# Substitutions in a minibinder against spermine/spermidine synthase

The target is spermine/spermidine synthase from Bacillales.

Target sequence: MNDYDVPVEVIERAETLCGEIQLQRRGKHFEVISNGTFLMATYNGESERLLVRSALNHAKSCESVLIGGLGVGFSLQEALKHERVRTVTVVEIEQKVIEWNRSVLAPVSGHALSHPKTRLIHDDLVKWLFQTDETFDLICLDIDNGPDWKVFDANGTLYDDTGLARLRSRLKPGGCLTFWSATPSPEFVVRLERFYGNVQTFEVPQQSGVPDYIFLIQNG

Starting binder: GPLTRLEQLYVKALEWLARAMATLRARLADPSVSGREKFRDRFKLAFFALAYREFRERLDESRAAQ

The two are predicted to dock like this:
């Protein structure tokens, strides 16, 4: 019996400001469902890890890392593996996602939220970015379905000129900025090229045969 | 006239979307793909179909403006 055939066990169902969210277990994996839609799972973290690893590989320094979106902790775990990283700041809006990453999901990320280098911010990422004075060597953003899918209008502002200008102001010289996207994003790629010059695009293979994308920008 | 940079990217994205949707349709017809996987595949297919229509319209509008 493979993991996909194992019966589902509902662990918790809760109401949030955005509707119902549910955590469930299938064998050794966890699935998060929001309003009947599959939101995230522990089956495959290749994109979440490459989002961070590509930035690590291209930046001049990597002491301070900002991660937008906690997920099931794969991006955070990847950043914490690198010895030269001193602080990883992760911003997550959903209290339940935070709670689960401190409990039933904690082993999935190797207990990444309790790591001494981890700083968790429970806040709206866009709001927090426009208020913070901090700067970072790496900024890695894994929010919603990327620039072409707007689940919430507030996240859309990070992909426009105002958001990109703000992100540039928070990125240290020689730093790297990465974005995840479910699709090729023509308007967004052109916008990134205009703001930063060259943009690197990585296709991330998936078992389905349908890749997703990482866009990488180097700040100098 | 010649395609702009943005128009070139839309052409490539449309080709990519067509291939991605074909892949997902084949998976939906494949009995070895689990029902849970097909559930996810259907949401992706719907999203890609919307993206395809949107990108096609934007490309056509850009070409007509030239």
């Amino acid at each position: 019996m493979n993991d996909y055939d194992v019966p589902v066990e509902v662990i918790e169902r809760a109401e949030t400001l955005c509707g119902e969210i549910q955590l469930q277990r299938r064998g050794k994996h966890f699935e998060v469902i929001s309003n009947g839609t599959f939101l995230m799972a522990t089956y495959n973290g290749e994109s979440e890890r490459l989002l961070v690893r590509s930035a690590l590989n291209h930046a001049k320094s990597c002491e301070s890392v900002l991660i937008g979106g906690l997920g099931v902790g794969f991006s955070l775990q990847e950043a914490l593996k690198h010895e030269r990283v001193r602080t990883v700041t992760v911003v997550e809006i959903e209290q339940k996602v935070i709670e689960w990453n401190r409990s039933v999901l904690a082993p999935v990320s190797g207990h990444a939220l309790s790591h001494p280098k981890t700083r968790l911010i429970h806040d709206d990422l866009v709001k927090w970015l426009f208020q913070t004075d901090e700067t970072f060597d790496l900024i890695c953003l894994d929010i919603d379905n990327g620039p072409d899918w707007k689940v919430f209008d507030a996240n859309g502002t990070l992909y426009d000129d105002t958001g990109l200008a703000r992100l540039r102001s928070r990125l240290k010289p020689g730093g790297c900025l990465t974005f995840w996207s479910a699709t090729p994003s023509p308007e967004f790629v052109v916008r990134l090229e205009r703001f930063y010059g060259n943009v690197q695009t990585f296709e991330v293979p998936q078992q389905s045969g349908v890749p997703d994308y990482i866009f990488l920008i180097q700040n100098g | 006239g010649p395609l702009t940079r943005l128009e070139q990217l839309y052409v490539k994205a449309l080709e990519w979307l067509a291939r991605a949707m074909a892949t997902l349709r084949a998976r939906l017809a494949d009995p070895s793909v689990s029902g849970r996987e097909k559930f996810r595949d259907r949401f992706k297919l719907a999203f890609f179909a919307l993206a395809y229509r949107e990108f096609r319209e934007r490309l056509d509008e850009s070409r007509a403006a030239q």

All structures and binding outcomes here are computed predictions, and none comes from an assay.

## Round 1: R40I

Problem: Would R40I, in binder helix 2, be a gain or a loss for predicted binding?

Solution: Neither one, so the starting design remains the incumbent. R40 rests against target F38, whereas isoleucine meets target L39. Trading one hydrophobic neighbour for another may roughly balance out.

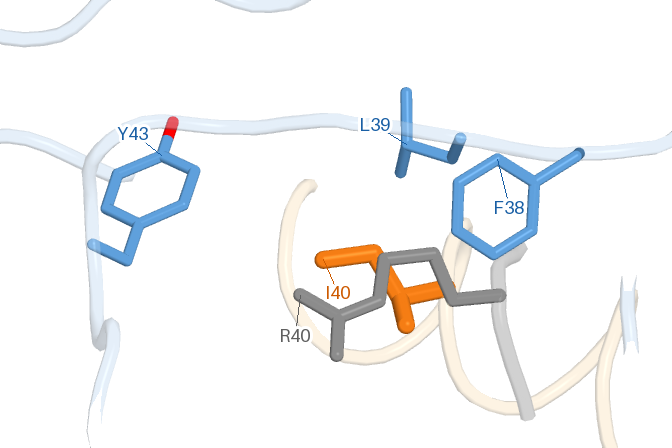
R40I with target F38, L39 and Y43, showing the old side chain in gray, the new in orange and target residues in blue. Each close-up shows one of several predicted models, with close polar atoms joined by dashes; the text follows the consensus of the predictions, so the two can differ.

## Round 2: R58E

Problem: How does binding shift, if at all, with R58E in helix 2?

Solution: It is predicted to shift downward. R58 forms a salt bridge with target E187, while glutamate finds no lasting partner. Replacing attraction with a like charge probably explains the drop.

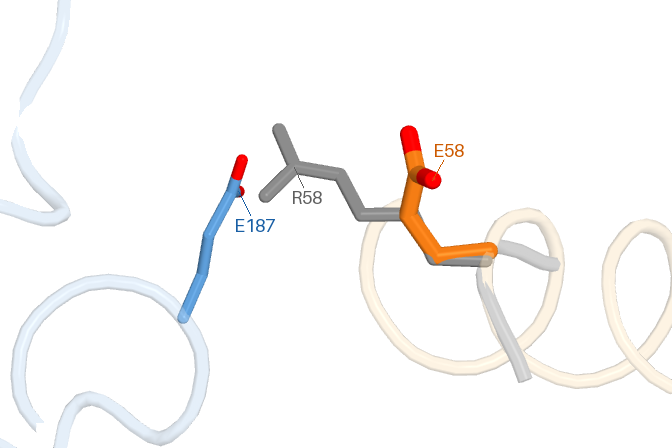
R58E with target E187.

## Round 3: F47I

Problem: Is the effect of F47I, in helix 2, on computed affinity positive, negative, or null?

Solution: Negative. F47 lies against target W149 and T183. Isoleucine keeps W149 but exchanges T183 for N145, and binder helix 1 sheds some contacts. A smaller, branched side chain may fill this site less well than a flat ring.

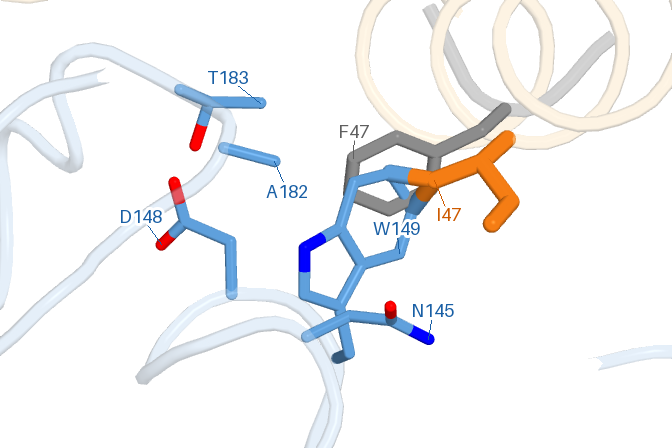
F47I with target N145, W149 and T183.

## Round 4: L24F

Problem: Would L24F, in helix 1, hurt the binder's grip on the target?

Solution: No, it is predicted to improve it, and L24F joins the incumbent. Leucine touches only target V210, while phenylalanine also reaches S208. Elsewhere, binder F39 gains target E31 and L39, although binder L6, L9 and A13 lose contacts. The larger ring may help both directly and by resettling the binder.

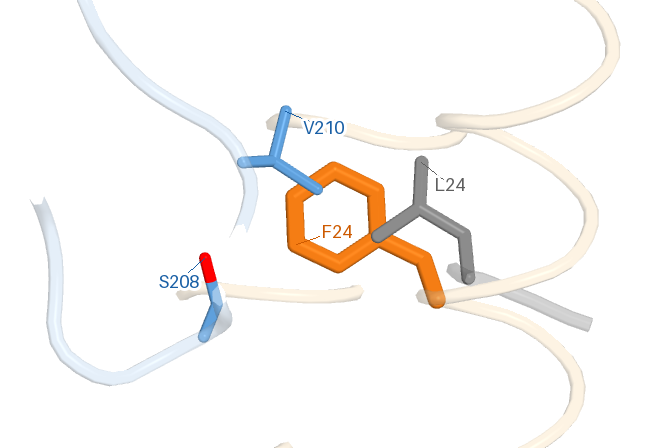
L24F with target S208 and V210.

## Round 5: R40Q

Problem: Would R40Q, in helix 2, be a gain or a loss for binding?

Solution: A predicted loss. In this incumbent, R40 lies along target L39 and Y43, but the shorter, neutral glutamine meets F38 instead. Binder F24 also loses target S208, and binder F39 loses target E31 and I33, so the cost may be spread across the interface.

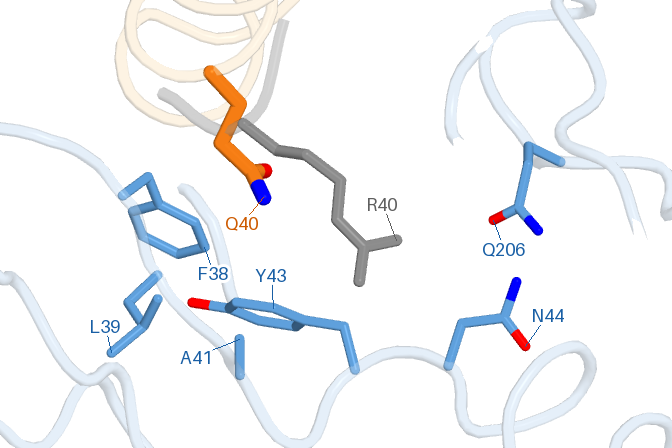
R40Q with target F38, L39 and Y43.

## Round 6: F47Y

Problem: Which way, if any, does F47Y in helix 2 move predicted binding?

Solution: Sharply downward. Tyrosine keeps the ring's contacts with target N145, W149 and T183 but loses A182, and binder F39 and R40 part from target L39. The added hydroxyl may be hard to accommodate, since burying one takes room and a hydrogen-bond partner.

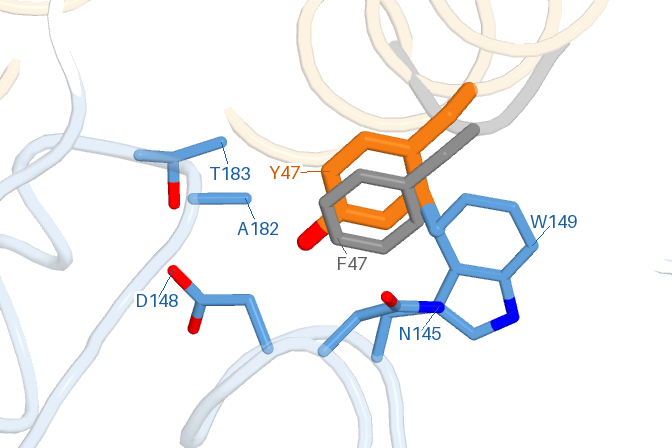
F47Y with target N145, W149, A182 and T183.

## Round 7: D41K

Problem: Is the effect of D41K, in helix 2, on affinity positive, negative, or null?

Solution: Strongly negative, as modelled. Aspartate and lysine both merely graze target S208, so direct contacts do not explain it. The charge reversal may act indirectly, as binder R27 loses target S208 and binder F39 loses target E31 and I33.

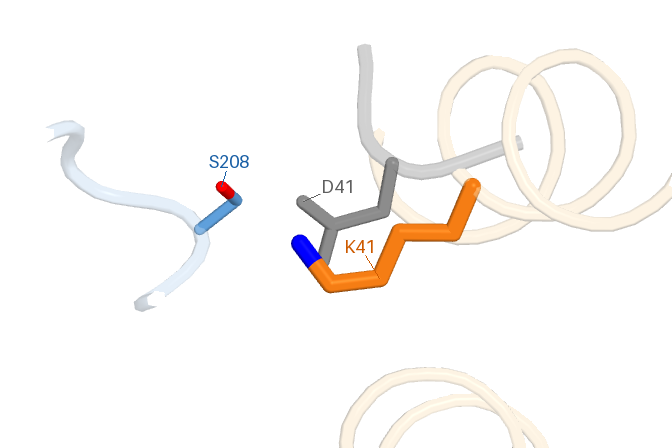
D41K with target S208.

## Round 8: A13F

Problem: Would A13F, in helix 1, loosen the binder's hold?

Solution: No, it is expected to tighten it, and the incumbent now carries L24F+A13F. Alanine reaches only target P186, whereas phenylalanine spans D148, T183, P184 and P186. The ring plausibly fills space that a methyl group leaves open, outweighing contacts lost elsewhere.

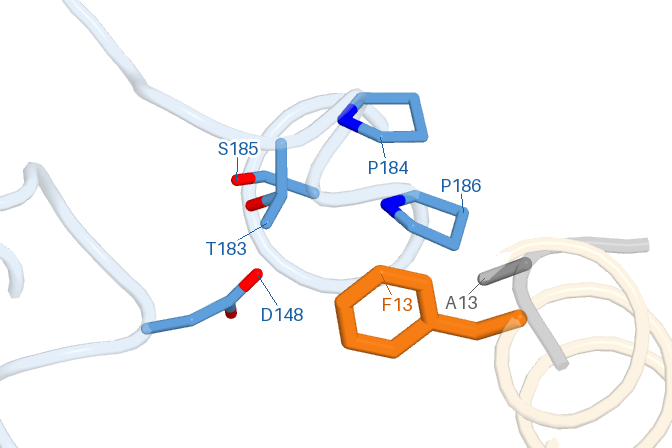
A13F with target D148, T183, P184 and P186.

## Round 9: F13E

Problem: Would F13E, in helix 1, be a gain or a loss for modelled binding?

Solution: Neither one, so F13 stays. Glutamate keeps only target P186 from the ring's packing and sits near the like-charged D148. New contacts from binder L9 and K12 to target P186 may compensate. An aromatic ring is apparently not the only workable choice here.

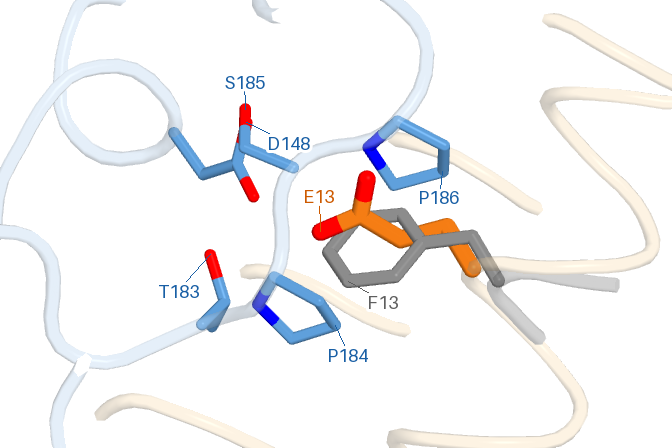
F13E with target D148, T183, P184 and P186.

## Round 10: E54D

Problem: How does binding shift, if at all, with E54D in helix 2?

Solution: It shows no clear predicted shift, and E54 stays. Glutamate leans on target V151 and F152, while the shorter aspartate only brushes K150. That packing seems dispensable, at least when the negative charge remains.

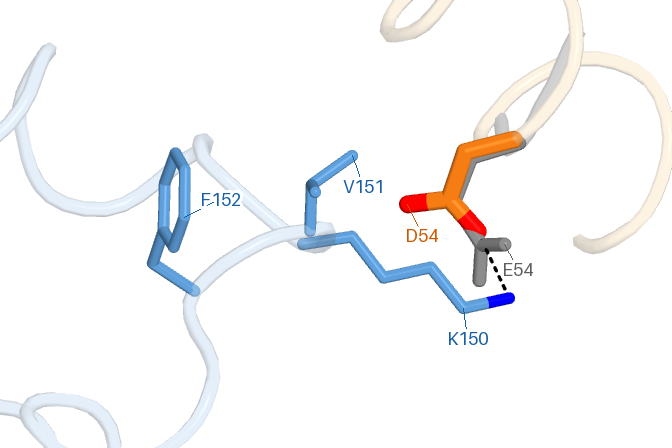
E54D with target K150, V151 and F152.

## Round 11: K44H

Problem: Does K44H, in helix 2, have a positive, negative, or null effect on computed affinity?

Solution: Negative. K44 makes a salt bridge with target D212. Histidine, shorter and mostly uncharged, holds no stable contact, and binder F43 loses target I33 and L39. The missing charge pair is a likely cause.

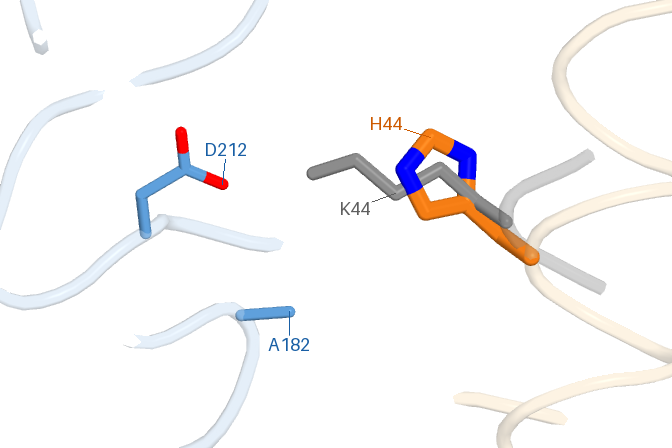
K44H with target A182 and D212.

## Round 12: R40Q

Problem: Would R40Q, in helix 2, hurt the grip of the L24F+A13F incumbent?

Solution: No, binding is predicted to hold steady, and R40 is retained. This time glutamine preserves arginine's contacts with target L39 and Y43. The contrast with round 5 suggests that a substitution's cost depends on how the rest of the binder sits.

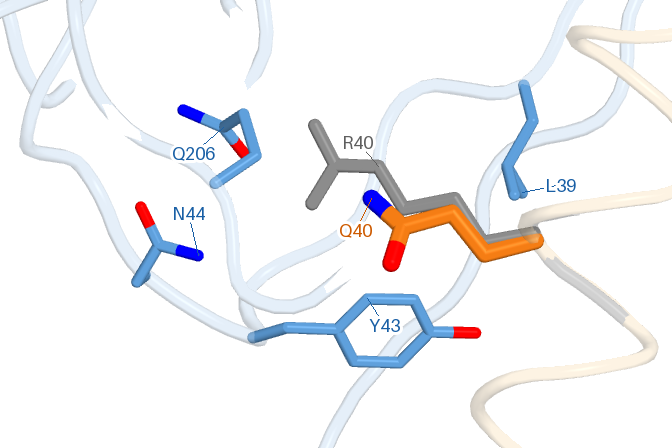
R40Q with target L39 and Y43.

## Round 13: L9G

Problem: Would L9G, in helix 1, be a gain or a loss for binding?

Solution: A large predicted loss. L9 makes hydrophobic contact with target V190, but the glycine variant cannot be placed reliably, leaving its contacts unknown. Glycine removes the side chain and tends to destabilize helices, and either could contribute.

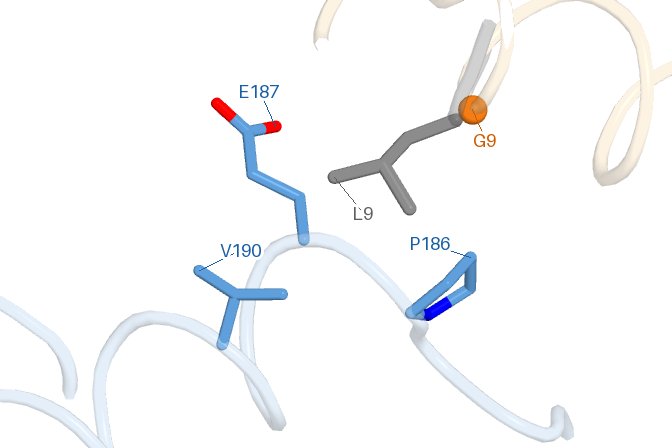
L9G, overlaid on the earlier design's pose, with target P186, E187 and V190.

## Round 14: F43M

Problem: Which way, if any, does F43M in helix 2 move computed binding?

Solution: Downward. F43 covers target I33, T37, F38 and L39, while methionine retains only L39. This largely hydrophobic strand surface seems to suit a broad ring better than a slim, flexible chain.

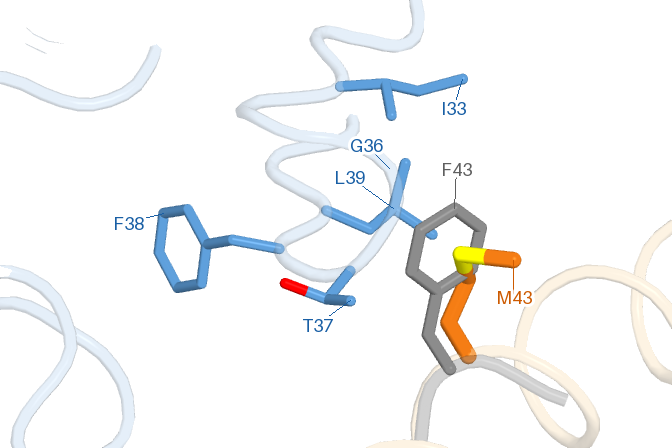
F43M with target I33, T37, F38 and L39.

## Round 15: A20Y

Problem: Is the effect of A20Y, in helix 1, on predicted affinity positive, negative, or null?

Solution: Negative. Alanine and tyrosine both touch target V210, so the contacts leave this unexplained. The extra bulk finds no new partner and might crowd the target loop.

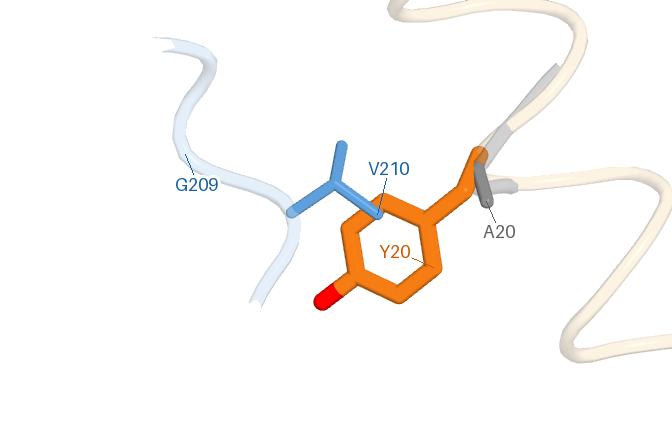
A20Y with target G209 and V210.

## Round 16: E54V

Problem: Would E54V, in helix 2, hurt the binder's grip?

Solution: Yes, it is expected to weaken binding. Valine gives up target V151 and F152 without replacing them, and binder R40 loses target L39 and Y43. Aspartate gives up V151 and F152 without penalty, so lost charge or valine's branched shape is the likelier cause.

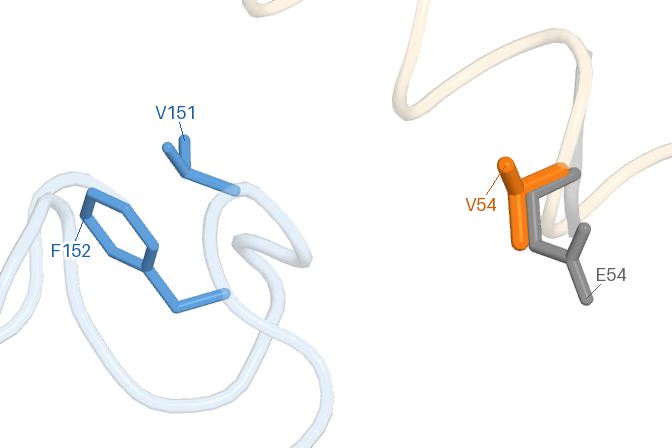
E54V with target V151 and F152.

## Round 17: F43L

Problem: Would F43L, in helix 2, be a gain or a loss for binding?

Solution: A modelled loss. Leucine keeps target T37 and L39 but misses I33 and F38. As with methionine, hydrophobicity alone appears insufficient without the ring's breadth.

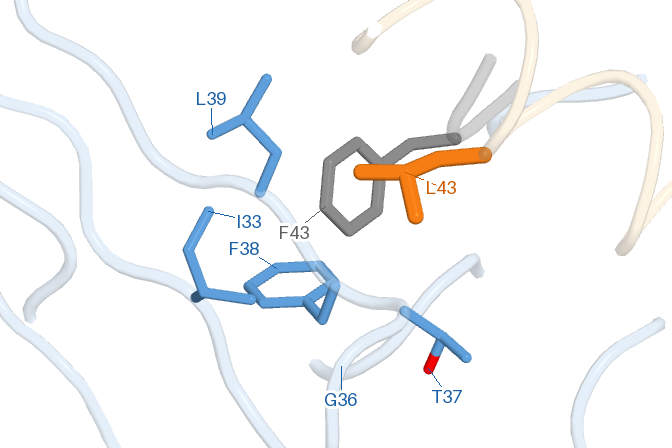
F43L with target I33, T37, F38 and L39.

## The final design: L24F+A13F

The best design carries L24F+A13F. It is predicted to bind far better than the starting design, and its interface is modelled with confidence.

Final binder: GPLTRLEQLYVKFLEWLARAMATFRARLADPSVSGREKFRDRFKLAFFALAYREFRERLDESRAAQ

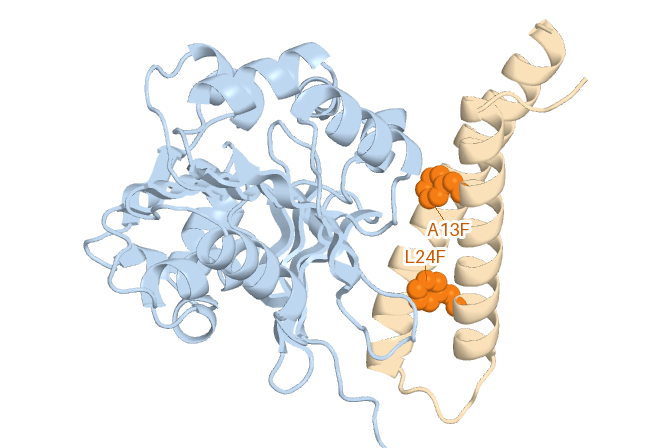
The final complex, with the target pale blue, the binder pale orange and the substituted side chains F13 and F24 as orange spheres.

## What this target wants from a binder

On helix 1, the predictions favor added bulk where it reaches new surface: binder F24 against target S208 and V210, and binder F13 across target D148, T183, P184 and P186, although glutamate does about as well at position 13. They also favor keeping binder L9 beside target V190 and the small binder A20 beside target V210.

On helix 2, they favor phenylalanine at binder position 43, over target I33 and T37 to L39, and at position 47, against target W149. Long, positive side chains suit the target's acids, with binder K44 pairing with target D212 and binder R58 with target E187. Binder position 54 accepts either acidic residue, while position 40 tolerates change in some backgrounds.

The predictions argue most strongly against L9G, D41K and F47Y in the binder. They also disfavor non-aromatic replacements at binder positions 43 and 47, tyrosine at 20, valine at 54, and breaking either salt bridge.